# Mutating a minibinder against NimA

The target is the nitroimidazole reductase NimA (pyridoxamine 5'-phosphate oxidase superfamily) from Rathayibacter.

Target sequence: MTEQPLADSHEVSEYGWSPQGAVVELADSEGWDLLASRTFGHLGVISDGRPDIFPVDYACIDRTLVFRTDVGAKFRAMAHDHHVVFEVDARTAGRTWSVVVTGRVETLPDDSELADQAALVLPPWVPTEWFTWIAVHADGLRGRSFEHRLPIGRLDEAGALTS

Starting binder sequence: PLLRRPPSSTEELRAAIEFLERALADEPVPDTGGIFDPELIRLAATGGDPVERRQLRDDMRRILRAFRRKLAQ

Predicted complex (target, then binder):
């Protein structure tokens, strides 16, 4: 009884193959649509010569990324138009995508129209007494997508893909 | 979010504005057909955590401003 199915030639003949495994560059409009479809991401900054990263709940409003943060003192100390990077990703069944925005921050006043618009879509509240509203104004966007490169099923003994 | 769905007409927008105005004044609220999350509105009115209540009410004021601007367009 030599029914070892995953030996040399059986492994090759039992697996289907997906042609999707390469990284696909997304069009800018698709990247913005993906950002608009999510509300959680990460902001990367340089502060006093050191990199730092913050998780943020954000709203995408007319290609501007808006969030509120309780670490606003760090942002208020930064130069106006400080350069930052913003990243959002998601993994669904068989697919991963990532969007990176490069841009500059603005500390928004509390009565900002952008902040009011963000409140329509953001999860309610940060549970601290003080917030700073931040906008990220995009200089560029790079979106990428890929399917996971794995065999997508096993061939049955008749050579048909299963599941 | 405080909104379950956006108002879909000028009439719904006006109803949502009236809803927020009355809710922030602690008055009885009209029925908006499900525009607002009733649990979050309840917490904004009677929630036990004062910080959470205040922040929910601040968000209601922001939404009210946004709706008033949209109506004025």
């Amino acid at each position: 009884m030599t029914e070892q199915p995953l030996a040399d030639s059986h492994e090759v003949s039992e697996y289907g193959w997906s042609p999707q495994g390469a990284v696909v560059e997304l069009a800018d409009s698709e990247g913005w649509d993906l950002l608009a479809s999510r509300t959680f991401g990460h902001l990367g900054v340089i502060s006093d010569g050191r990199p730092d990263i913050f998780p943020v709940d954000y709203a995408c409003i007319d290609r501007t990324l808006v969030f509120r943060t309780d670490v606003g003192a760090k942002f208020r100390a930064m130069a106006h138009d400080h350069h930052v990077v913003f990243e959002v990703d998601a993994r669904t069944a068989g697919r991963t995508w990532s969007v990176v925005v490069t841009g500059r921050v603005e500390t928004l006043p509390d009565d900002s129209e952008l902040a009011d618009q963000a409140a329509l879509v953001l999860p309610p509240w940060v549970p601290t007494e003080w917030f700073t509203w931040i906008a990220v104004h995009a200089d560029g966007l790079r979106g990428r997508s890929f399917e996971h490169r794995l065999p997508i099923g096993r061939l049955d003994e008749a050579g048909a893909l299963t599941s | 979010p405080l909104l379950r769905r956006p108002p879909s007409s000028t009439e719904e927008l006006r109803a949502a504005i009236e809803f927020l105005e009355r809710a922030l004044a602690d008055e009885p609220v009209p029925d908006t057909g499900g525009i607002f999350d009733p649990e979050l509105i309840r917490l904004a009115a009677t929630g036990g955590d004062p910080v959470e209540r205040r922040q929910l009410r601040d968000d209601m004021r922001r939404i009210l401003r946004a709706f008033r601007r949209k109506l004025a367009q």

All structures and binding effects described here are computed, not measured in a laboratory.

## Mutant 1

The binder's third helix takes two mutations: D to S at position 59 and R to Y at position 65. D59 forms a salt bridge with target R68, and R65 with target D116.

The calculation strongly disfavors the pair and finds no reliable placement for the binder. Removing the charge pairings may be responsible, though their effects cannot be separated.

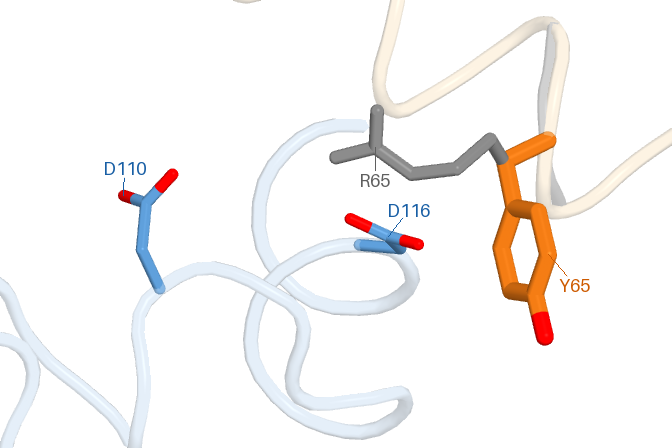
R to Y at position 65, overlaid on the earlier pose, with the old side chain gray, the new one orange and target D110 and D116 blue. Throughout, dashed lines are the polar contacts of just the one model drawn; a bond that most other predictions lack is treated as absent in the text.

## Mutant 2

The starting design receives L to F at position 56, where the third-helix leucine rests against target P124.

This is a large predicted loss, with no convincing bound arrangement. The bulkier ring may be hard to accommodate in this version of the interface.

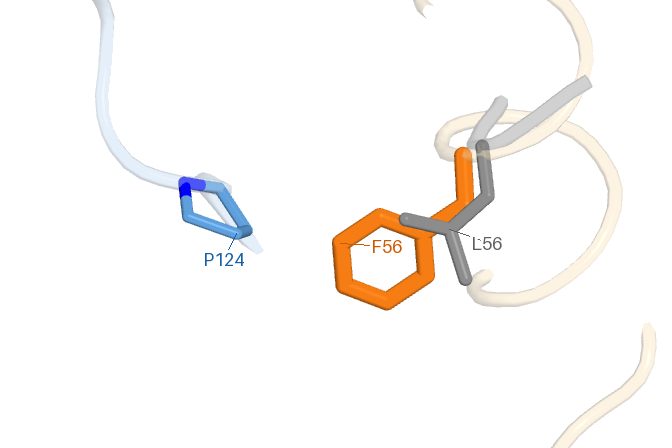
L to F at position 56, beside target P124.

## Mutant 3

P to D at position 28 accompanies F to L at position 67. P28 lies in a loop without stable target contact, while F67, in the third helix, touches target L120.

The mutant is a better predicted binder, and both mutations are kept. L67 still meets L120, D28 makes no lasting contact, and binder Q55 loses a hydrogen bond to the backbone of target V126. Leucine may fit L120 more comfortably, but either mutation could account for the gain.

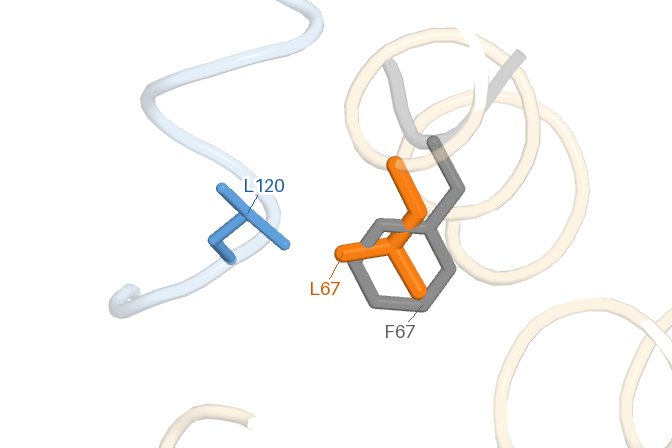
F to L at position 67, beside target L120.

## Mutant 4

The best design so far receives D to H at position 59, replacing the aspartate paired with target R68.

The change is predicted to be helpful and is carried forward. H59 hydrogen-bonds to the backbone of target A119 and L122 and lies against A119 and P124. Binder L40, L43 and E52 also gain contacts with target W125. A ring offering both hydrogen bonds and a packing surface seems to suit this largely nonpolar stretch better than a carboxylate does.

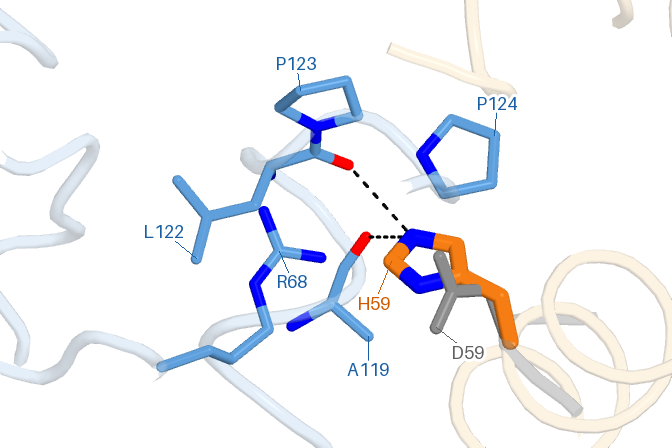
D to H at position 59, with target R68, A119, L122 and P124.

## Mutant 5

This mutant combines L to F at position 40, in the second helix, with R to Y at position 69, in the third. L40 touches target W125, and R69 touches target E113.

It is predicted to bind much more weakly, and its placement is uncertain. Crowding near W125 or losing a positive charge beside an acidic surface could each contribute.

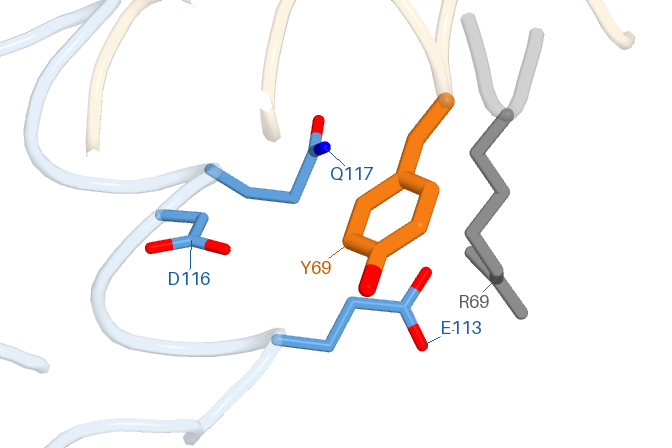
R to Y at position 69, with target E113, D116 and Q117.

## Mutant 6

R to E at position 65 comes with L to V at position 67. R65 forms a salt bridge with target D116, and L67 contacts target L120.

A large predicted loss follows, without a dependable model of the complex. Glutamate probably repels D116, and valine may fall short of L120, but neither effect is isolated.

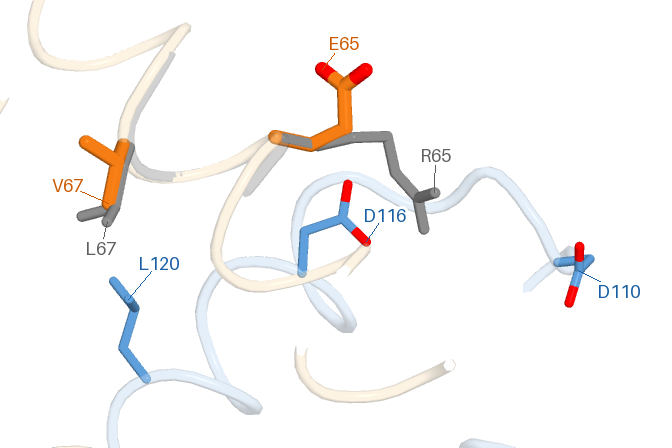
R to E at position 65 and L to V at position 67, overlaid on the earlier pose with target D110, D116 and L120.

## Mutant 7

The mutations are D to P at position 28 and H to D at position 59. D28 has no regular partner, whereas H59 engages target A119, L122 and P124.

The result is a far poorer predicted binder. D59 regains its salt bridge with target R68, P28 stays unengaged, and binder L40, L43 and E52 lose their contacts with target W125. Together with mutant 4, this points to histidine's removal as a likely cause.

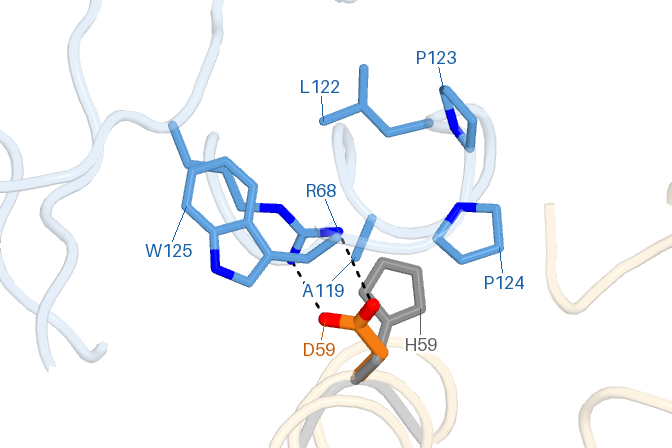
H to D at position 59, with target R68, A119, L122, P124 and W125.

## Mutant 8

Next is Q to Y at position 55, in the third helix. The glutamine hydrogen-bonds to the backbone of target V126, T128 and E129 and touches F131.

The mutation is predicted to be very harmful. Y55 bonds to the backbone of target T128, E129 and W130 and still touches F131, but the V126 bond disappears, as do the contacts of binder L40, L43 and E52 with target W125. The large ring may win local contacts at the expense of the neighboring fit.

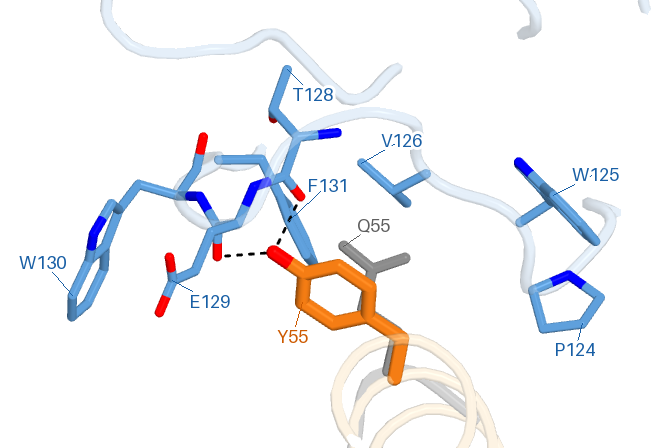
Q to Y at position 55, with target W125, V126, T128, E129, W130 and F131.

## Mutant 9

The third helix receives R to E at position 62. R62 forms salt bridges with target D110 and D116, hydrogen-bonds to the D110 backbone, and lies against A115, D116, A119 and W133.

This mutant is heavily disfavored by the calculation, and no clear binding mode emerges. A negative charge among the target's aspartates would plausibly turn attraction into repulsion.

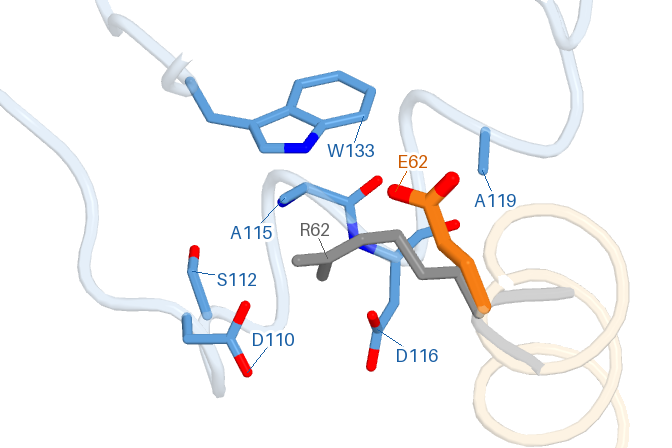
R to E at position 62, overlaid on the earlier pose with target D110, D116, A119 and W133.

## Mutant 10

L to F at position 56 is now made in the best design so far, which carries D28, H59 and L67. L56 still touches target P124.

The mutation is predicted to be harmless but brings no clear gain, so leucine stays. F56 reaches both P124 and W125 of the target. The contrast with mutant 2 suggests that tolerance for the ring depends on the rest of the binder, perhaps on nearby H59.

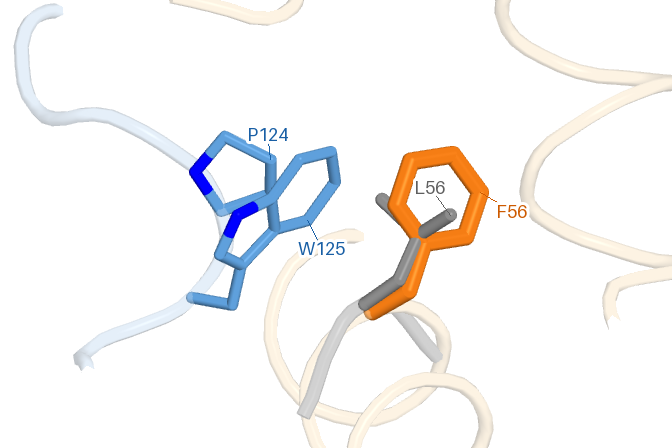
L to F at position 56, with target P124 and W125.

## Mutant 11

K to R at position 70 alters a residue late in the third helix that has no persistent target contact.

Predicted binding is essentially unchanged, and lysine is retained. Arginine finds no partner either, so exchanging one positive side chain for another probably matters little here.

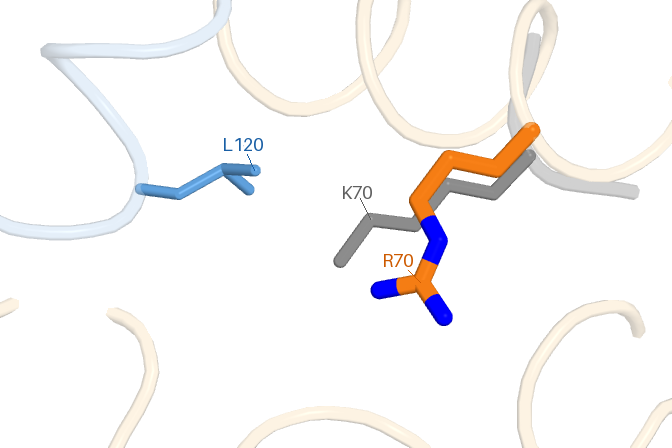
K to R at position 70, with target L120.

## Mutant 12

R to H at position 42, in the second helix, joins E to V at position 52, in the third. R42 has no stable target contact, while E52 leans on target W125 and hydrogen-bonds to it through its own backbone.

The pair is predicted to bind more weakly. V52 still touches W125 without the hydrogen bond, and H42 remains unengaged. Binder L40 and L43 lose W125, although L2 gains target P124. A looser fit around the tryptophan may explain the decline.

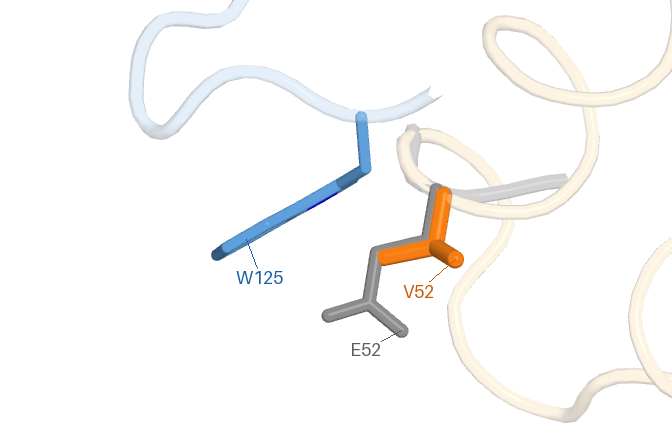
E to V at position 52, beside target W125.

## Mutant 13

R to L at position 62 replaces the arginine that bridges target D110 and D116 and rests on W133.

The predicted loss is large. L62 only grazes target A119. Binder R65, R69 and Q73 gain hydrogen bonds to target D110, D111 and E113 respectively, while binder L40, L43 and E52 lose contacts with target W125. The new bonds apparently cannot replace arginine's combination of charge and packing.

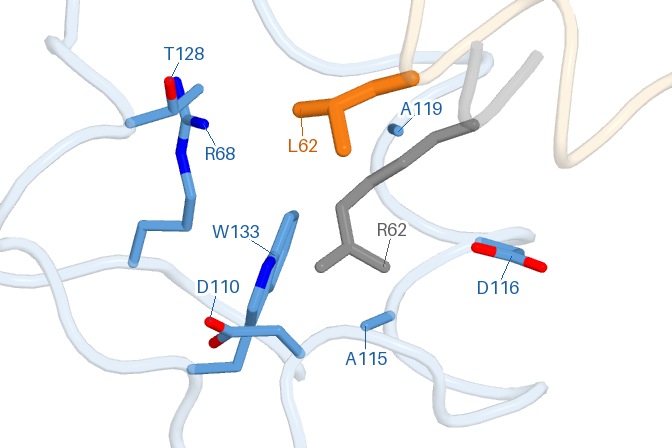
R to L at position 62, with target D110, D116, A119 and W133.

## Mutant 14

R to N at position 62 puts a neutral, polar side chain where arginine pairs with target D110 and D116.

The mutant is a much poorer predicted binder, with no settled position on the target. Asparagine can form hydrogen bonds, but probably lacks the necessary reach and charge.

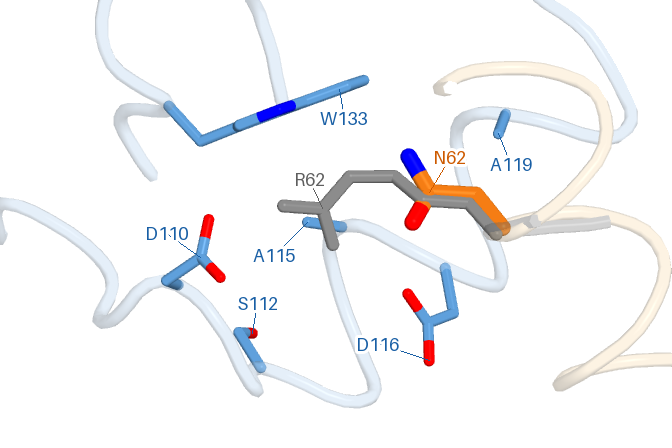
R to N at position 62, overlaid on the earlier pose with target D110, D116 and W133.

## Mutant 15

R to A at position 65 trims the side chain that lies against target D116 and forms a salt bridge with it.

The calculation strongly disfavors this change and cannot place the binder reliably. Unlike mutants 1 and 6, this one isolates position 65, suggesting that the pairing with D116 matters in its own right.

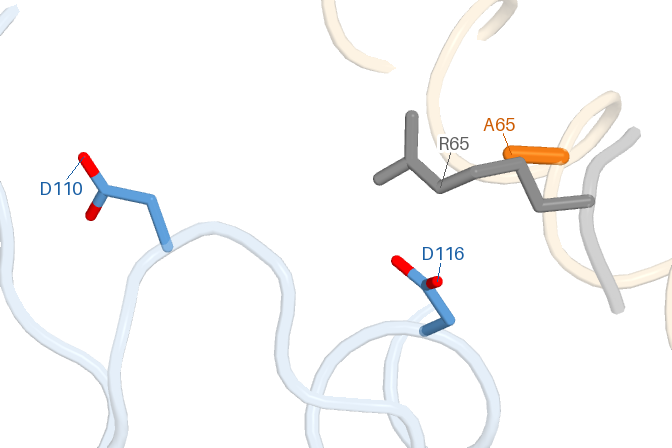
R to A at position 65, with target D110 and D116.

## Mutant 16

R to K at position 62 exchanges the positive group facing target D110 and D116 for another.

Binding is predicted to be far weaker, and the complex is poorly defined. Charge alone seems insufficient: arginine's flat guanidinium group can spread hydrogen bonds and packing across neighbors in a way that lysine's compact amine cannot.

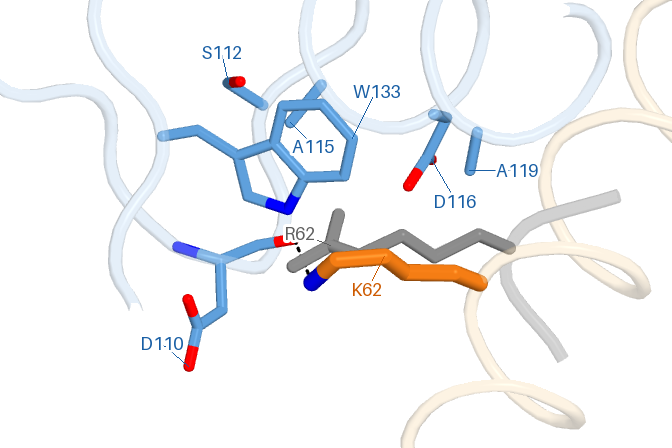
R to K at position 62, with target D110, D116 and W133.

## Mutant 17

R to T at position 62 places a short, branched residue where arginine spans target D110, D116 and W133.

This is predicted to be severely harmful, leaving no trustworthy bound structure. Threonine's hydroxyl presumably sits too close to the binder's helix to substitute for the salt bridges.

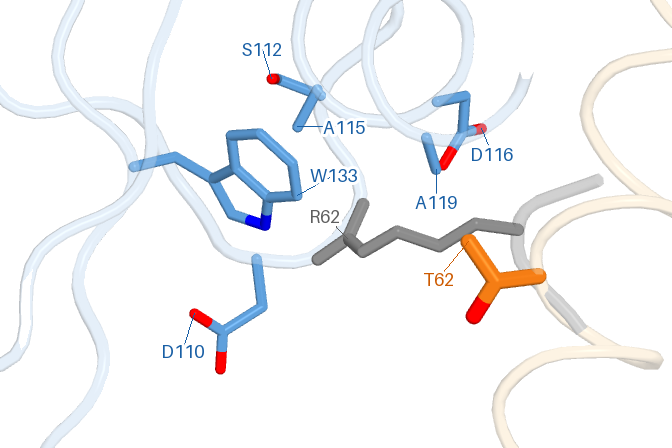
R to T at position 62, with target D110, D116 and W133.

## Mutant 18

E to V at position 52 is paired with I to V at position 63, both in the third helix. E52 contacts target W125, including through a backbone hydrogen bond, and I63 sits against target A119 and L120.

The mutant is predicted to bind more tightly and becomes the best design so far. V63 keeps isoleucine's partners, while V52 has no lasting contact. Binder L56 gains target W125 as L40 loses it, and binder R69 now rests on target D116. The smaller residue at 63 may let the helix settle better, but neither mutation is tested alone, and the contacts do not clearly explain the gain.

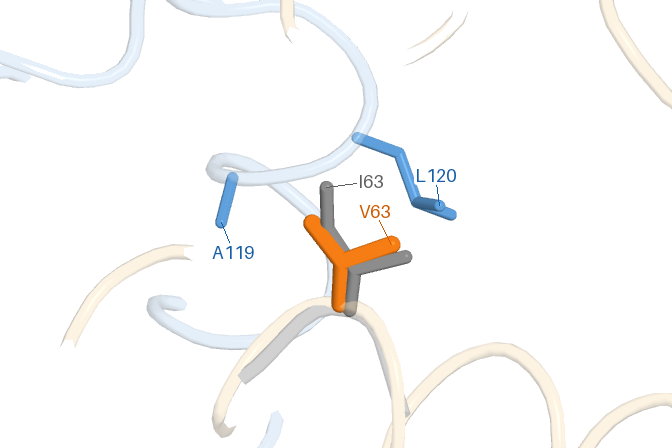
I to V at position 63, with target A119 and L120.

## Mutant 19

R to L at position 62 comes with A to V at position 66, a helical turn away. R62 pairs with target D110 and D116, and A66 touches target D116 and L120.

The combination is a large predicted loss. V66 keeps alanine's partners, but L62 retains only target A119. Binder L3, L40 and R69 gain contacts, while V51 and R54 lose theirs with the target loop at E129 and W130. Given mutant 13, losing arginine is a likely explanation, and valine's own effect remains unknown.

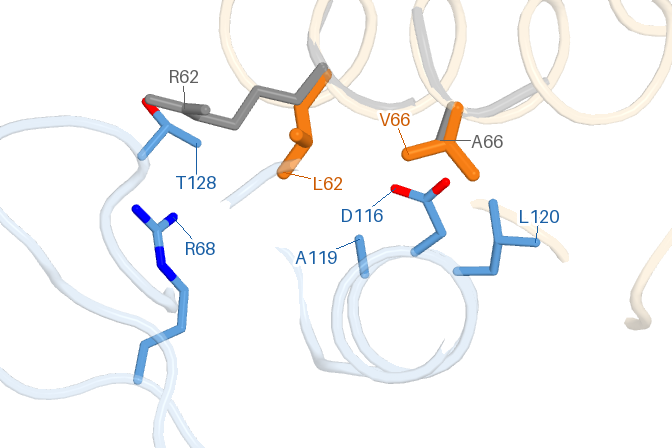
R to L at position 62 and A to V at position 66, with the old binder overlaid on the new pose near target D116, A119 and L120.

## What the target wants from a binder

The best design overall is mutant 18, a far better predicted binder than the start. It differs from it by carrying D28, V52, H59, V63 and L67.

Final binder sequence: PLLRRPPSSTEELRAAIEFLERALADEDVPDTGGIFDPELIRLAATGGDPVVRRQLRDHMRRVLRALRRKLAQ

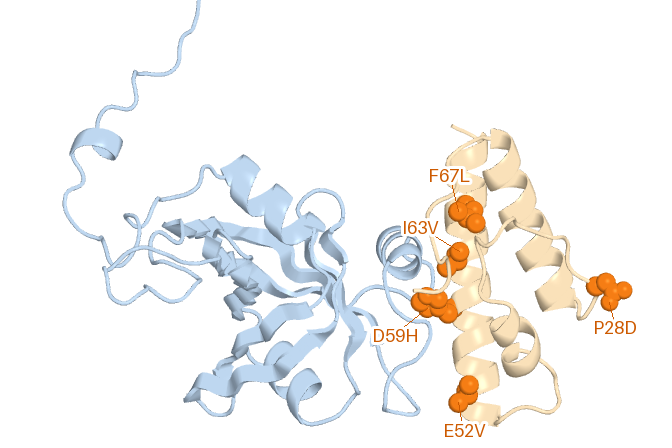
The final complex, with the target pale blue, the binder pale orange and side chains that differ from the start as orange spheres.

The predictions favor a binder whose third helix matches successive patches of the target. Facing the acidic D110, E113 and D116, they favor arginines at binder positions 62 and 65. Every replacement tried at 62, even lysine, is strongly disfavored. Binder R69 also forms salt bridges here, although its contribution is not isolated.

Along the target's nonpolar stretch from A119 to W125, the favored design uses modest aliphatic side chains: L56, V63, A66 and L67, joined by L43 from the second helix. At binder position 59, histidine, which packs and bonds to the target backbone, is preferred to a salt-bridging aspartate. Against the target loop from V126 to F131, glutamine at binder position 55 supplies backbone hydrogen bonds with little bulk.

The predictions argue against removing or reversing the positive charges at 62 and 65, placing tyrosine at 55, or returning to aspartate at 59. Phenylalanine at 56 is at best neutral. New local contacts deserve caution when they come at the cost of established ones elsewhere.